Mutations in a minibinder against threonylcarbamoyl-AMP synthase

The target is threonylcarbamoyl-AMP synthase from Gammaproteobacteria.

Target sequence: MKLLSYDEAAFALQNGEVIAYPTEGVYGLAADATNQSAVERLLAMKQRASSKGFIVMSASLEKLGSLIEPLNAAERTEVLESYRGGFRYTWIVPAKESVPHYLRGDFSTLAIRVTNHPDALALCERMPVGVVSTSANLHQEAPLMSPEAIIEVFGANIAGVMVGETGGLSSPTRIVNLKTKAVIRA

Starting binder sequence: SYEDRFNNMRELAEQFGDPKMLKAYELGLAAYEASGGKEPSPEFEEAVKSMEDAADEWFDDDLQ

A model of the two together, with the target as the first chain:
């Protein structure tokens, strides 16, 4: 079983590899958001439709600045205070026109999370923009709950599993459109 | 509010264009109009459940 330190995980990502890593909820699979070929391999591993776009996880709104339209002060506060009422949030925000389809799919928006999970944050701080993120499950299957299970299923296609512990949320993050306030996933 | 719940269904169907979401929205719209926007019916609650199931399926790769 190949466990990666934060530095080893970031290095693997920066070399175009896919990793598994802990998040606020369950384990995720990650690719460097700036590396189209790595993201396309992640799509293939997951058998995920490219039209859906991806959640981009980052350490800060500043790192996401090349991908998203500017947010006003109230919107920035809302995104940065993503934990409330016992829930964590992923926000759908307007994407810049220049954002390629491998990130945003068929939409003019992008799903983002500015993470404060300690292990995910440590990884994202090492990345120039952030990571494309998806759950560590085969399509329509329950998420894998341990590094051992992840290696069994995905090991041939990932560099390893980054150290850390999942956040233990009993449910996935809520997904809300920041501009319209539409609740996409409660 | 009842109106907010209905507007949410419309926004999901419009944003994603998913056939299951569009179907749920169609049923929700019919129920919302039949009620005159006053209070949810069992038909509206069933449409909401169908929308929730469609959204869960759409995001079944985003559980992290």
């Amino acid at each position: 079983m190949k466990l990666l330190s934060y530095d080893e995980a970031a290095f693997a990502l920066q070399n175009g590899e896919v990793i598994a890593y802990p998040t606020e909820g369950v384990y995720g699979l990650a690719a460097d958001a700036t590396n189209q070929s790595a993201v396309e391999r992640l799509l293939a591993m997951k058998q995920r439709a490219s039209s859906k776009g991806f959640i981009v996880m980052s350490a800060s709104l500043e790192k996401l600045g090349s991908l998203i339209e500017p947010l006003n002060a109230a919107e920035r506060t809302e995104v940065l205070e993503s934990y409330r009422g016992g829930f964590r949030y992923t926000w759908i925000v307007p994407a810049k026109e220049s954002v390629p389809h491998y990130l945003r799919g068929d939409f003019s928006t992008l799903a983002i999370r500015v993470t404060n999970h300690p292990d995910a944050l440590a990884l994202c701080e090492r990345m120039p923009v952030g990571v494309v993120s998806t759950s560590a499950n085969l399509h329509q299957e329950a998420p894998l709950m341990s590094p051992e299970a992840i290696i069994e299923v995905f090991g041939a296609n990932i560099a390893g599993v980054m150290v850390g512990e999942t956040g233990g949320l009993s449910s996935p993050t809520r997904i809300v459109n920041l501009k319209t306030k539409a609740v996409i996933r409660a | 509010s009842y109106e907010d719940r209905f507007n949410n269904m419309r926004e999901l169907a419009e944003q994603f264009g998913d056939p299951k979401m569009l179907k749920a929205y169609e049923l929700g719209l019919a129920a919302y109009e039949a009620s005159g926007g006053k209070e949810p019916s069992p038909e509206f609650e069933e449409a909401v459940k169908s929308m929730e199931d469609a959204a869960d399926e759409w995001f079944d790769d985003d559980l992290q």

Every structure and outcome described here is computed, and none has been measured.

What does D61Y do in the binder's C-terminal tail?

Result: Predicted affinity falls, and the starting design remains the parent sequence. The aspartate forms a salt bridge with target K46 and a hydrogen bond with H139, while its backbone bonds to target T134 and S135. Tyrosine gives no reliable bound model, perhaps because a bulky neutral ring cannot replace a compact acid.

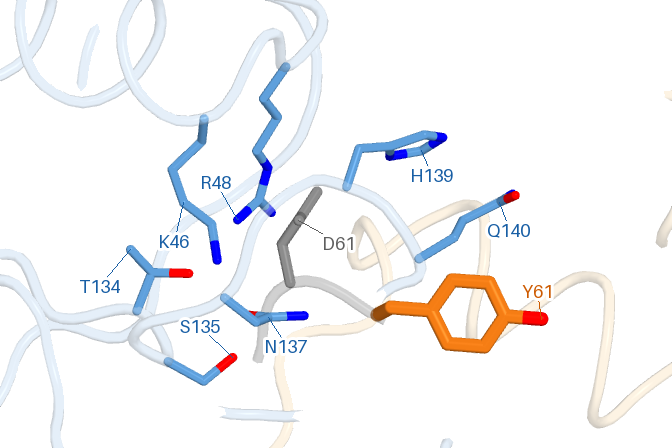
D61Y near target K46, S135 and H139, with the old side chain gray, the new one orange and target residues blue. Throughout, dashed lines are the polar contacts of just the one model drawn; a bond that most other predictions lack is treated as absent in the text.

What happens with Q15L, in the binder's first helix?

Result: Computed binding is about level, so glutamine stays. Leucine trades a hydrogen bond to target T109 for packing against target F107, which binder W58 stops touching. Gains and losses may offset each other.

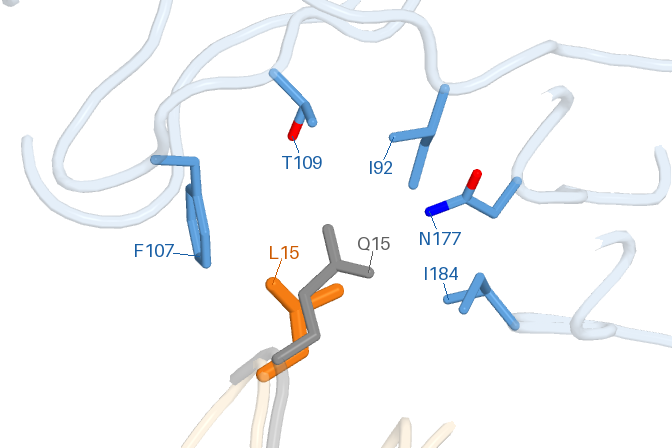
Q15L beside target F107, T109 and N177.

How does Q64R, at the binder's last residue, fare?

Result: The modelled interaction gets weaker. Glutamine nestles against target T23, S133, T134 and S135, hydrogen bonding to both serines, and its backbone bonds to target R113. The arginine variant cannot be placed with confidence. Extra length and a positive charge near R113 are plausible causes.

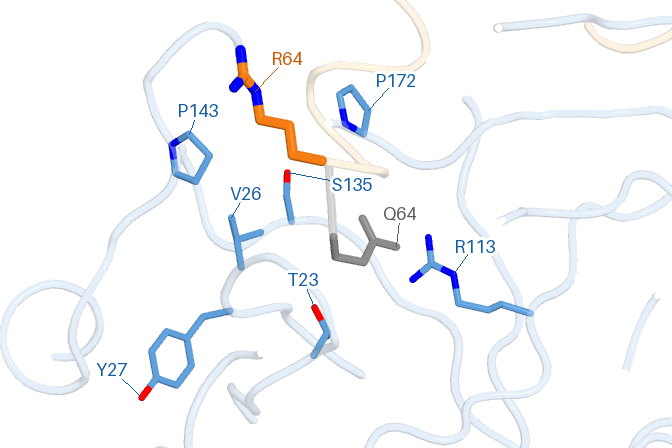
Q64R among target T23, R113 and S135.

What is the effect of D60A, where the binder's tail begins?

Result: Predicted affinity rises, and D60A enters the parent sequence. The backbone hydrogen bond to target N137 survives, although packing on target Q140 is lost in this model. Binder D61 now rests against target H139 and bonds to the backbone of Q140. Trimming one acid from a very acidic stretch may let its neighbour settle better.

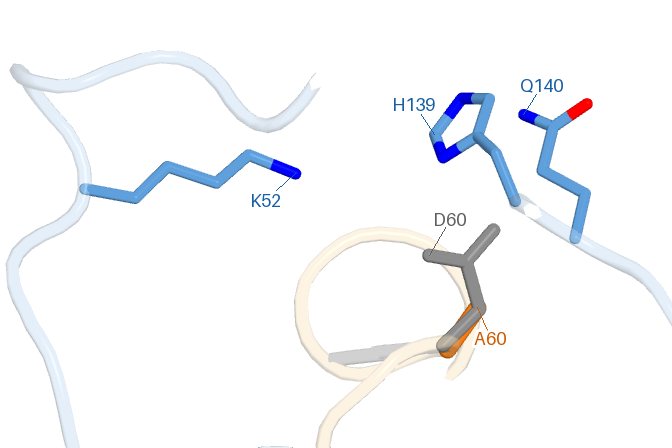
D60A near target K52, H139 and Q140.

What comes of L12I, in the binder's first helix?

Result: Computed binding goes up sharply, and L12I is carried forward with D60A. Both side chains lie against target I184, and binder E11 loses its hydrogen bond to target T180, so the contacts do not explain the gain. Isoleucine branches closer to the backbone and may simply fit this surface better.

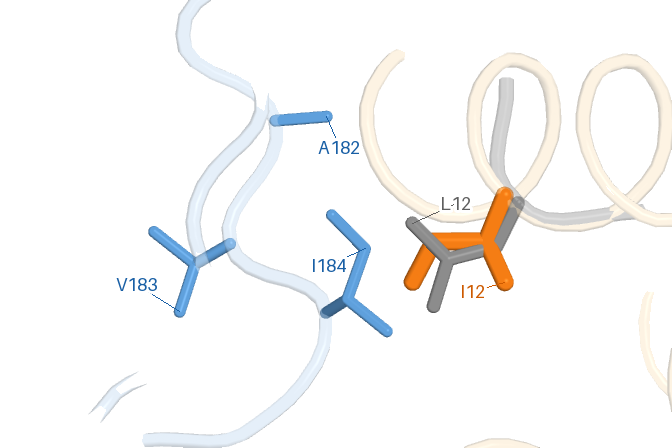
L12I beside target A182, V183 and I184.

How does the binder's tail respond to D61R?

Result: Predicted affinity is much lower. Aspartate pairs with target K46 and hydrogen bonds to target H139 and the Q140 backbone, whereas arginine yields no dependable pose. A long, positive side chain beside that lysine probably brings both repulsion and crowding.

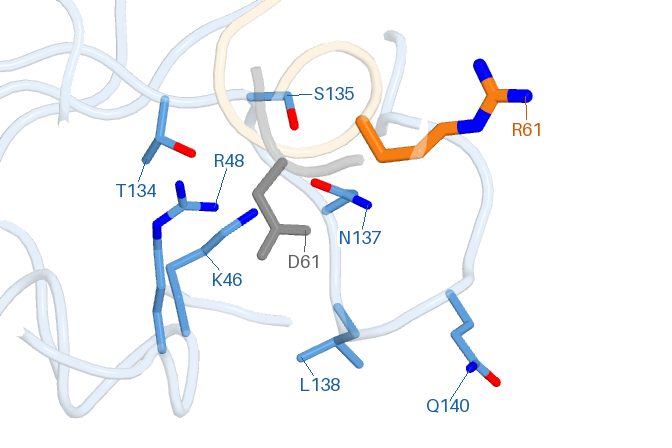
D61R among target K46, R48 and Q140.

What does L63Y do, one residue from the binder's end?

Result: The modelled interaction gets far weaker. Leucine fits against target S135, P143 and P172, with a backbone hydrogen bond to S135. Tyrosine keeps only the P172 contact, suggesting that its large ring unseats this part of the tail.

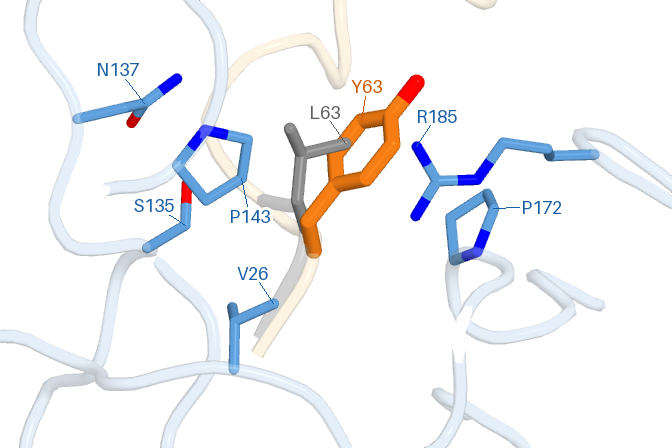
L63Y near target S135, P143 and P172.

What does D61Y do in a binder that now carries L12I/D60A?

Result: Predicted affinity falls steeply. As before, no trustworthy bound arrangement emerges with tyrosine. The carried mutations apparently cannot make up for the aspartate's links to target K46, H139 and Q140.

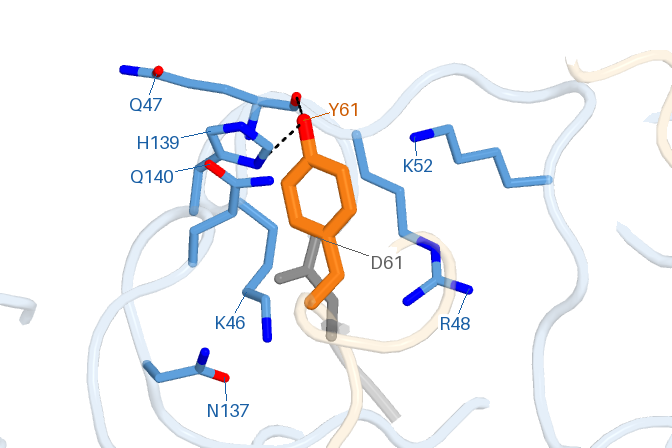
D61Y with target K46, R48, H139 and Q140.

How does F59S, at the end of the binder's third helix, turn out?

Result: Computed binding goes down sharply. Phenylalanine covers I175 and I184, a hydrophobic patch on the target's strands, and with serine the binder's placement becomes uncertain. A small polar side chain probably leaves that patch uncovered.

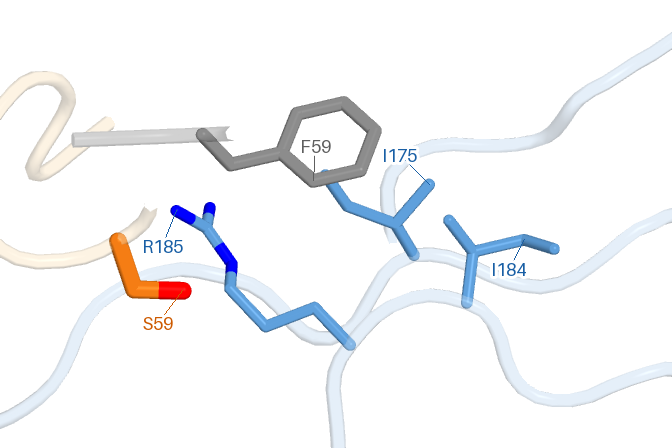
F59S beside target I175, I184 and R185.

What follows from A55V, in the binder's third helix?

Result: The modelled interaction gets stronger, so the parent sequence becomes L12I/A55V/D60A. Alanine touches target I184, while valine keeps that contact and also reaches target R185. Its extra methyl groups seem to fill spare room at the interface.

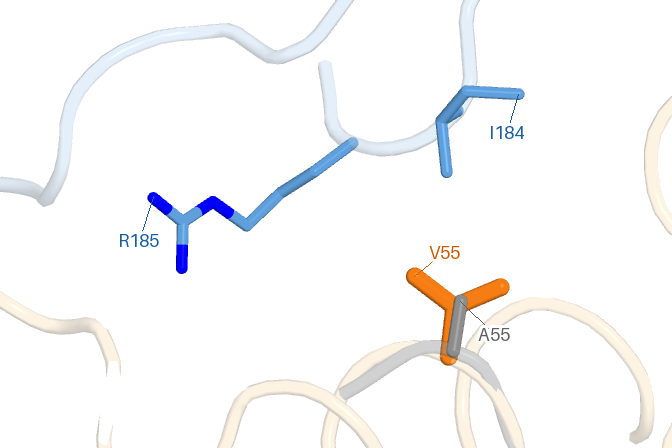
A55V next to target I184 and R185.

What happens when the binder's tail takes L63F?

Result: Predicted affinity is lower. Phenylalanine still meets target P143 and P172 but loses leucine's packing and backbone hydrogen bond with target S135. Binder D62 also loses its bond to S135, and new backbone bonds elsewhere, to target R88 and R185, evidently do not compensate. Together with L63Y, this suggests that an aromatic ring fits poorly even without a hydroxyl.

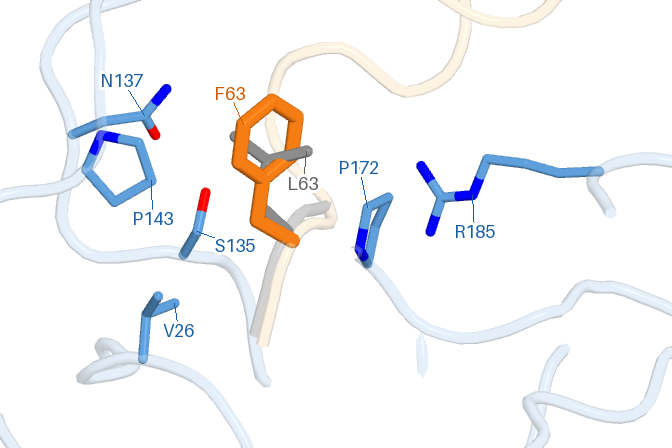
L63F among target S135, P143 and P172.

What is the effect of E57I, in the binder's third helix?

Result: Computed binding is essentially unchanged, and the mutation is not kept. Glutamate and isoleucine both merely graze target K52 and Q140, which may be why the charge matters little here.

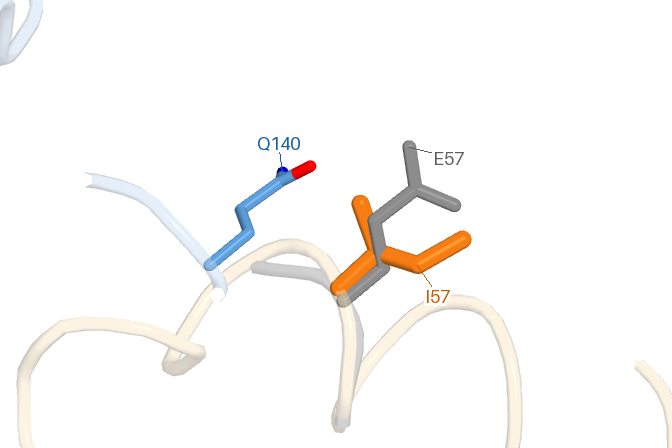
E57I near target Q140.

How does I12M fare in the binder's first helix?

Result: Predicted affinity falls a long way. Methionine still contacts target I184, but binder V55 no longer does. The longer, more flexible side chain may disturb how the first and third helices share that target residue.

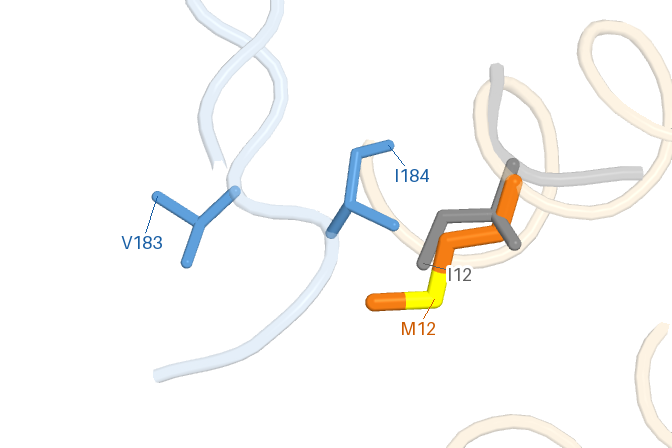
I12M beside target V183 and I184.

What about I12L, which restores the binder's starting residue?

Result: The modelled interaction gets much weaker, so isoleucine stays. Leucine touches target I184 and binder E11 regains its bond to target T180, but binder Q15 loses its bond to target T109 and binder V55 comes off I184. As with methionine, side-chain shape appears to matter beyond hydrophobicity alone.

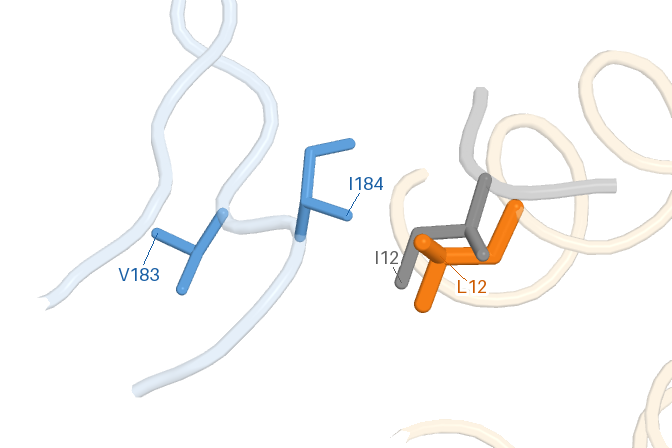
I12L next to target V183 and I184.

What does E57P do in the binder's third helix?

Result: Computed binding goes down steeply, and no convincing complex is found. Glutamate only brushes target K52 and Q140, and isoleucine is tolerated here, so the cause probably lies in the backbone. Proline lacks the amide hydrogen a helix needs and could distort the turn carrying binder W58 and F59.

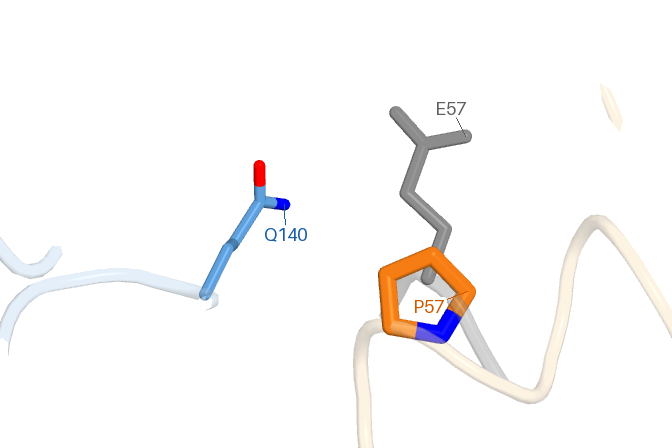
E57P laid onto the pose of the parent sequence, near target Q140.

What comes of F16V, in the binder's first helix?

Result: Predicted affinity is about the same, and the parent sequence keeps phenylalanine. The ring rests on target F107 and I184, which valine hardly reaches. Binder V55 also leaves I184, but binder Q15 gains packing on target I92 and I184, possibly making up the difference.

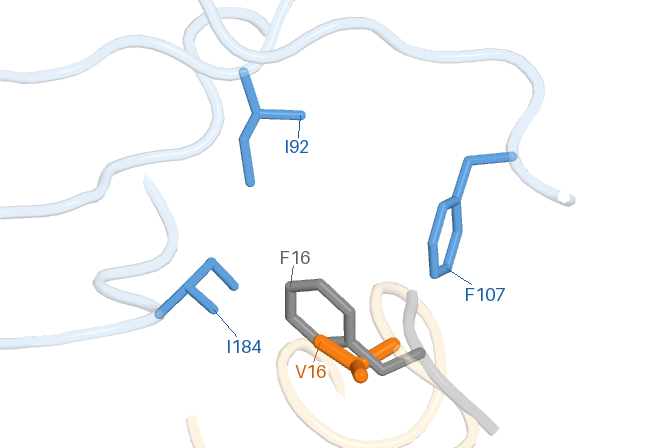
F16V among target I92, F107 and I184.

How does the binder's first helix respond to Q15N?

Result: Computed binding goes down. Glutamine hydrogen bonds to target T109 and N177, while asparagine makes only glancing contact with target F107 and N177. The shorter amide seems to lose the bonds without gaining the packing that leucine offers in the earlier trial.

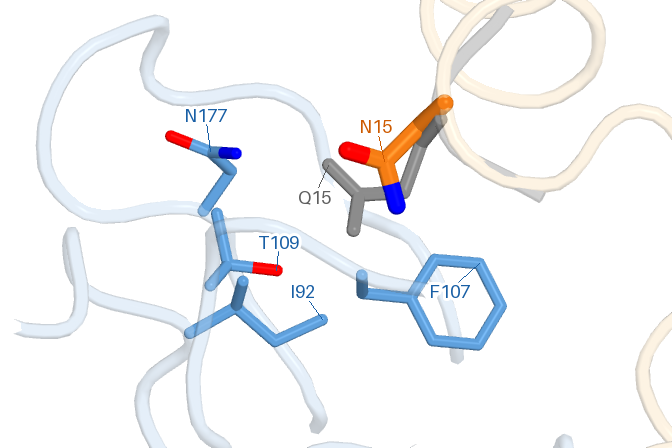
Q15N near target F107, T109 and N177.

What happens with A60S, at the start of the binder's tail?

Result: The modelled interaction holds roughly steady, and alanine stays. Both residues touch target Q140 and bond through their backbone to target N137, although with serine binder D61 stops packing on target H139. Either small, uncharged residue seems adequate.

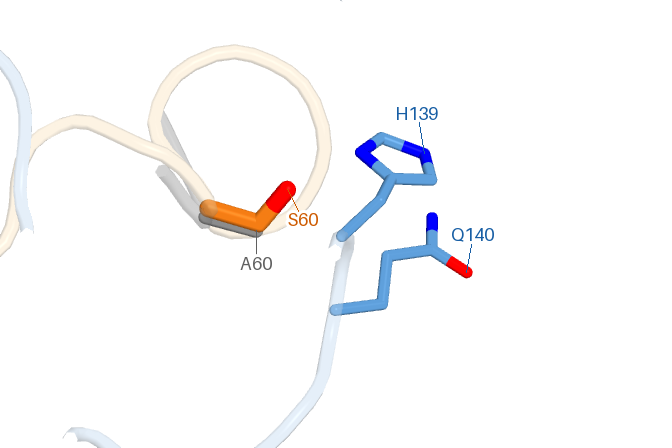
A60S beside target H139 and Q140.

The best design overall is L12I/A55V/D60A, with a much higher predicted affinity than the starting design.

Final sequence: SYEDRFNNMREIAEQFGDPKMLKAYELGLAAYEASGGKEPSPEFEEAVKSMEDAVDEWFADDLQ

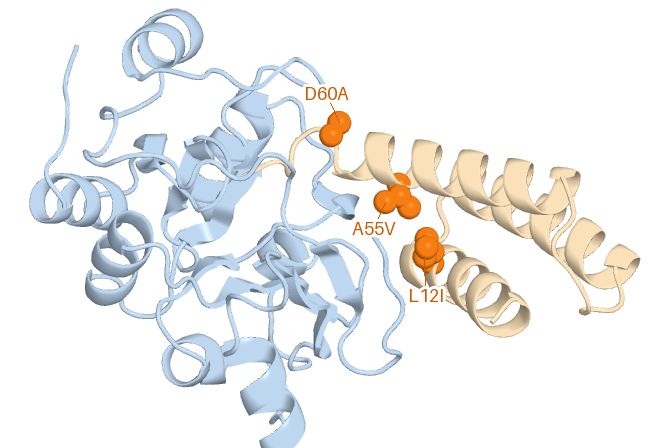
The whole final complex, with the target pale blue, the binder pale orange and the side chains of L12I/A55V/D60A as orange spheres.

What does this target want from a binder?

The predictions favor a closely fitted hydrophobic cluster around target I184. On the binder, that means isoleucine at 12 rather than leucine or methionine, valine at 55 rather than alanine, and phenylalanine at 59 rather than serine. Position 15 does best with enough reach to hydrogen bond or pack, while 16 tolerates the smaller valine.

They also favor a tail whose backbone bonds to the target around S135, with a small neutral residue at binder position 60, aspartate at 61, leucine at 63 and glutamine at 64. Binder W58 packs on target K52 and F107, and binder D62 forms a salt bridge with target R48, though no trial tests either. The changes to avoid, by these predictions, are bulky or positive residues at 61, aromatic rings at 63, arginine at 64, and proline in the helix at 57, even though that position scarcely meets the target.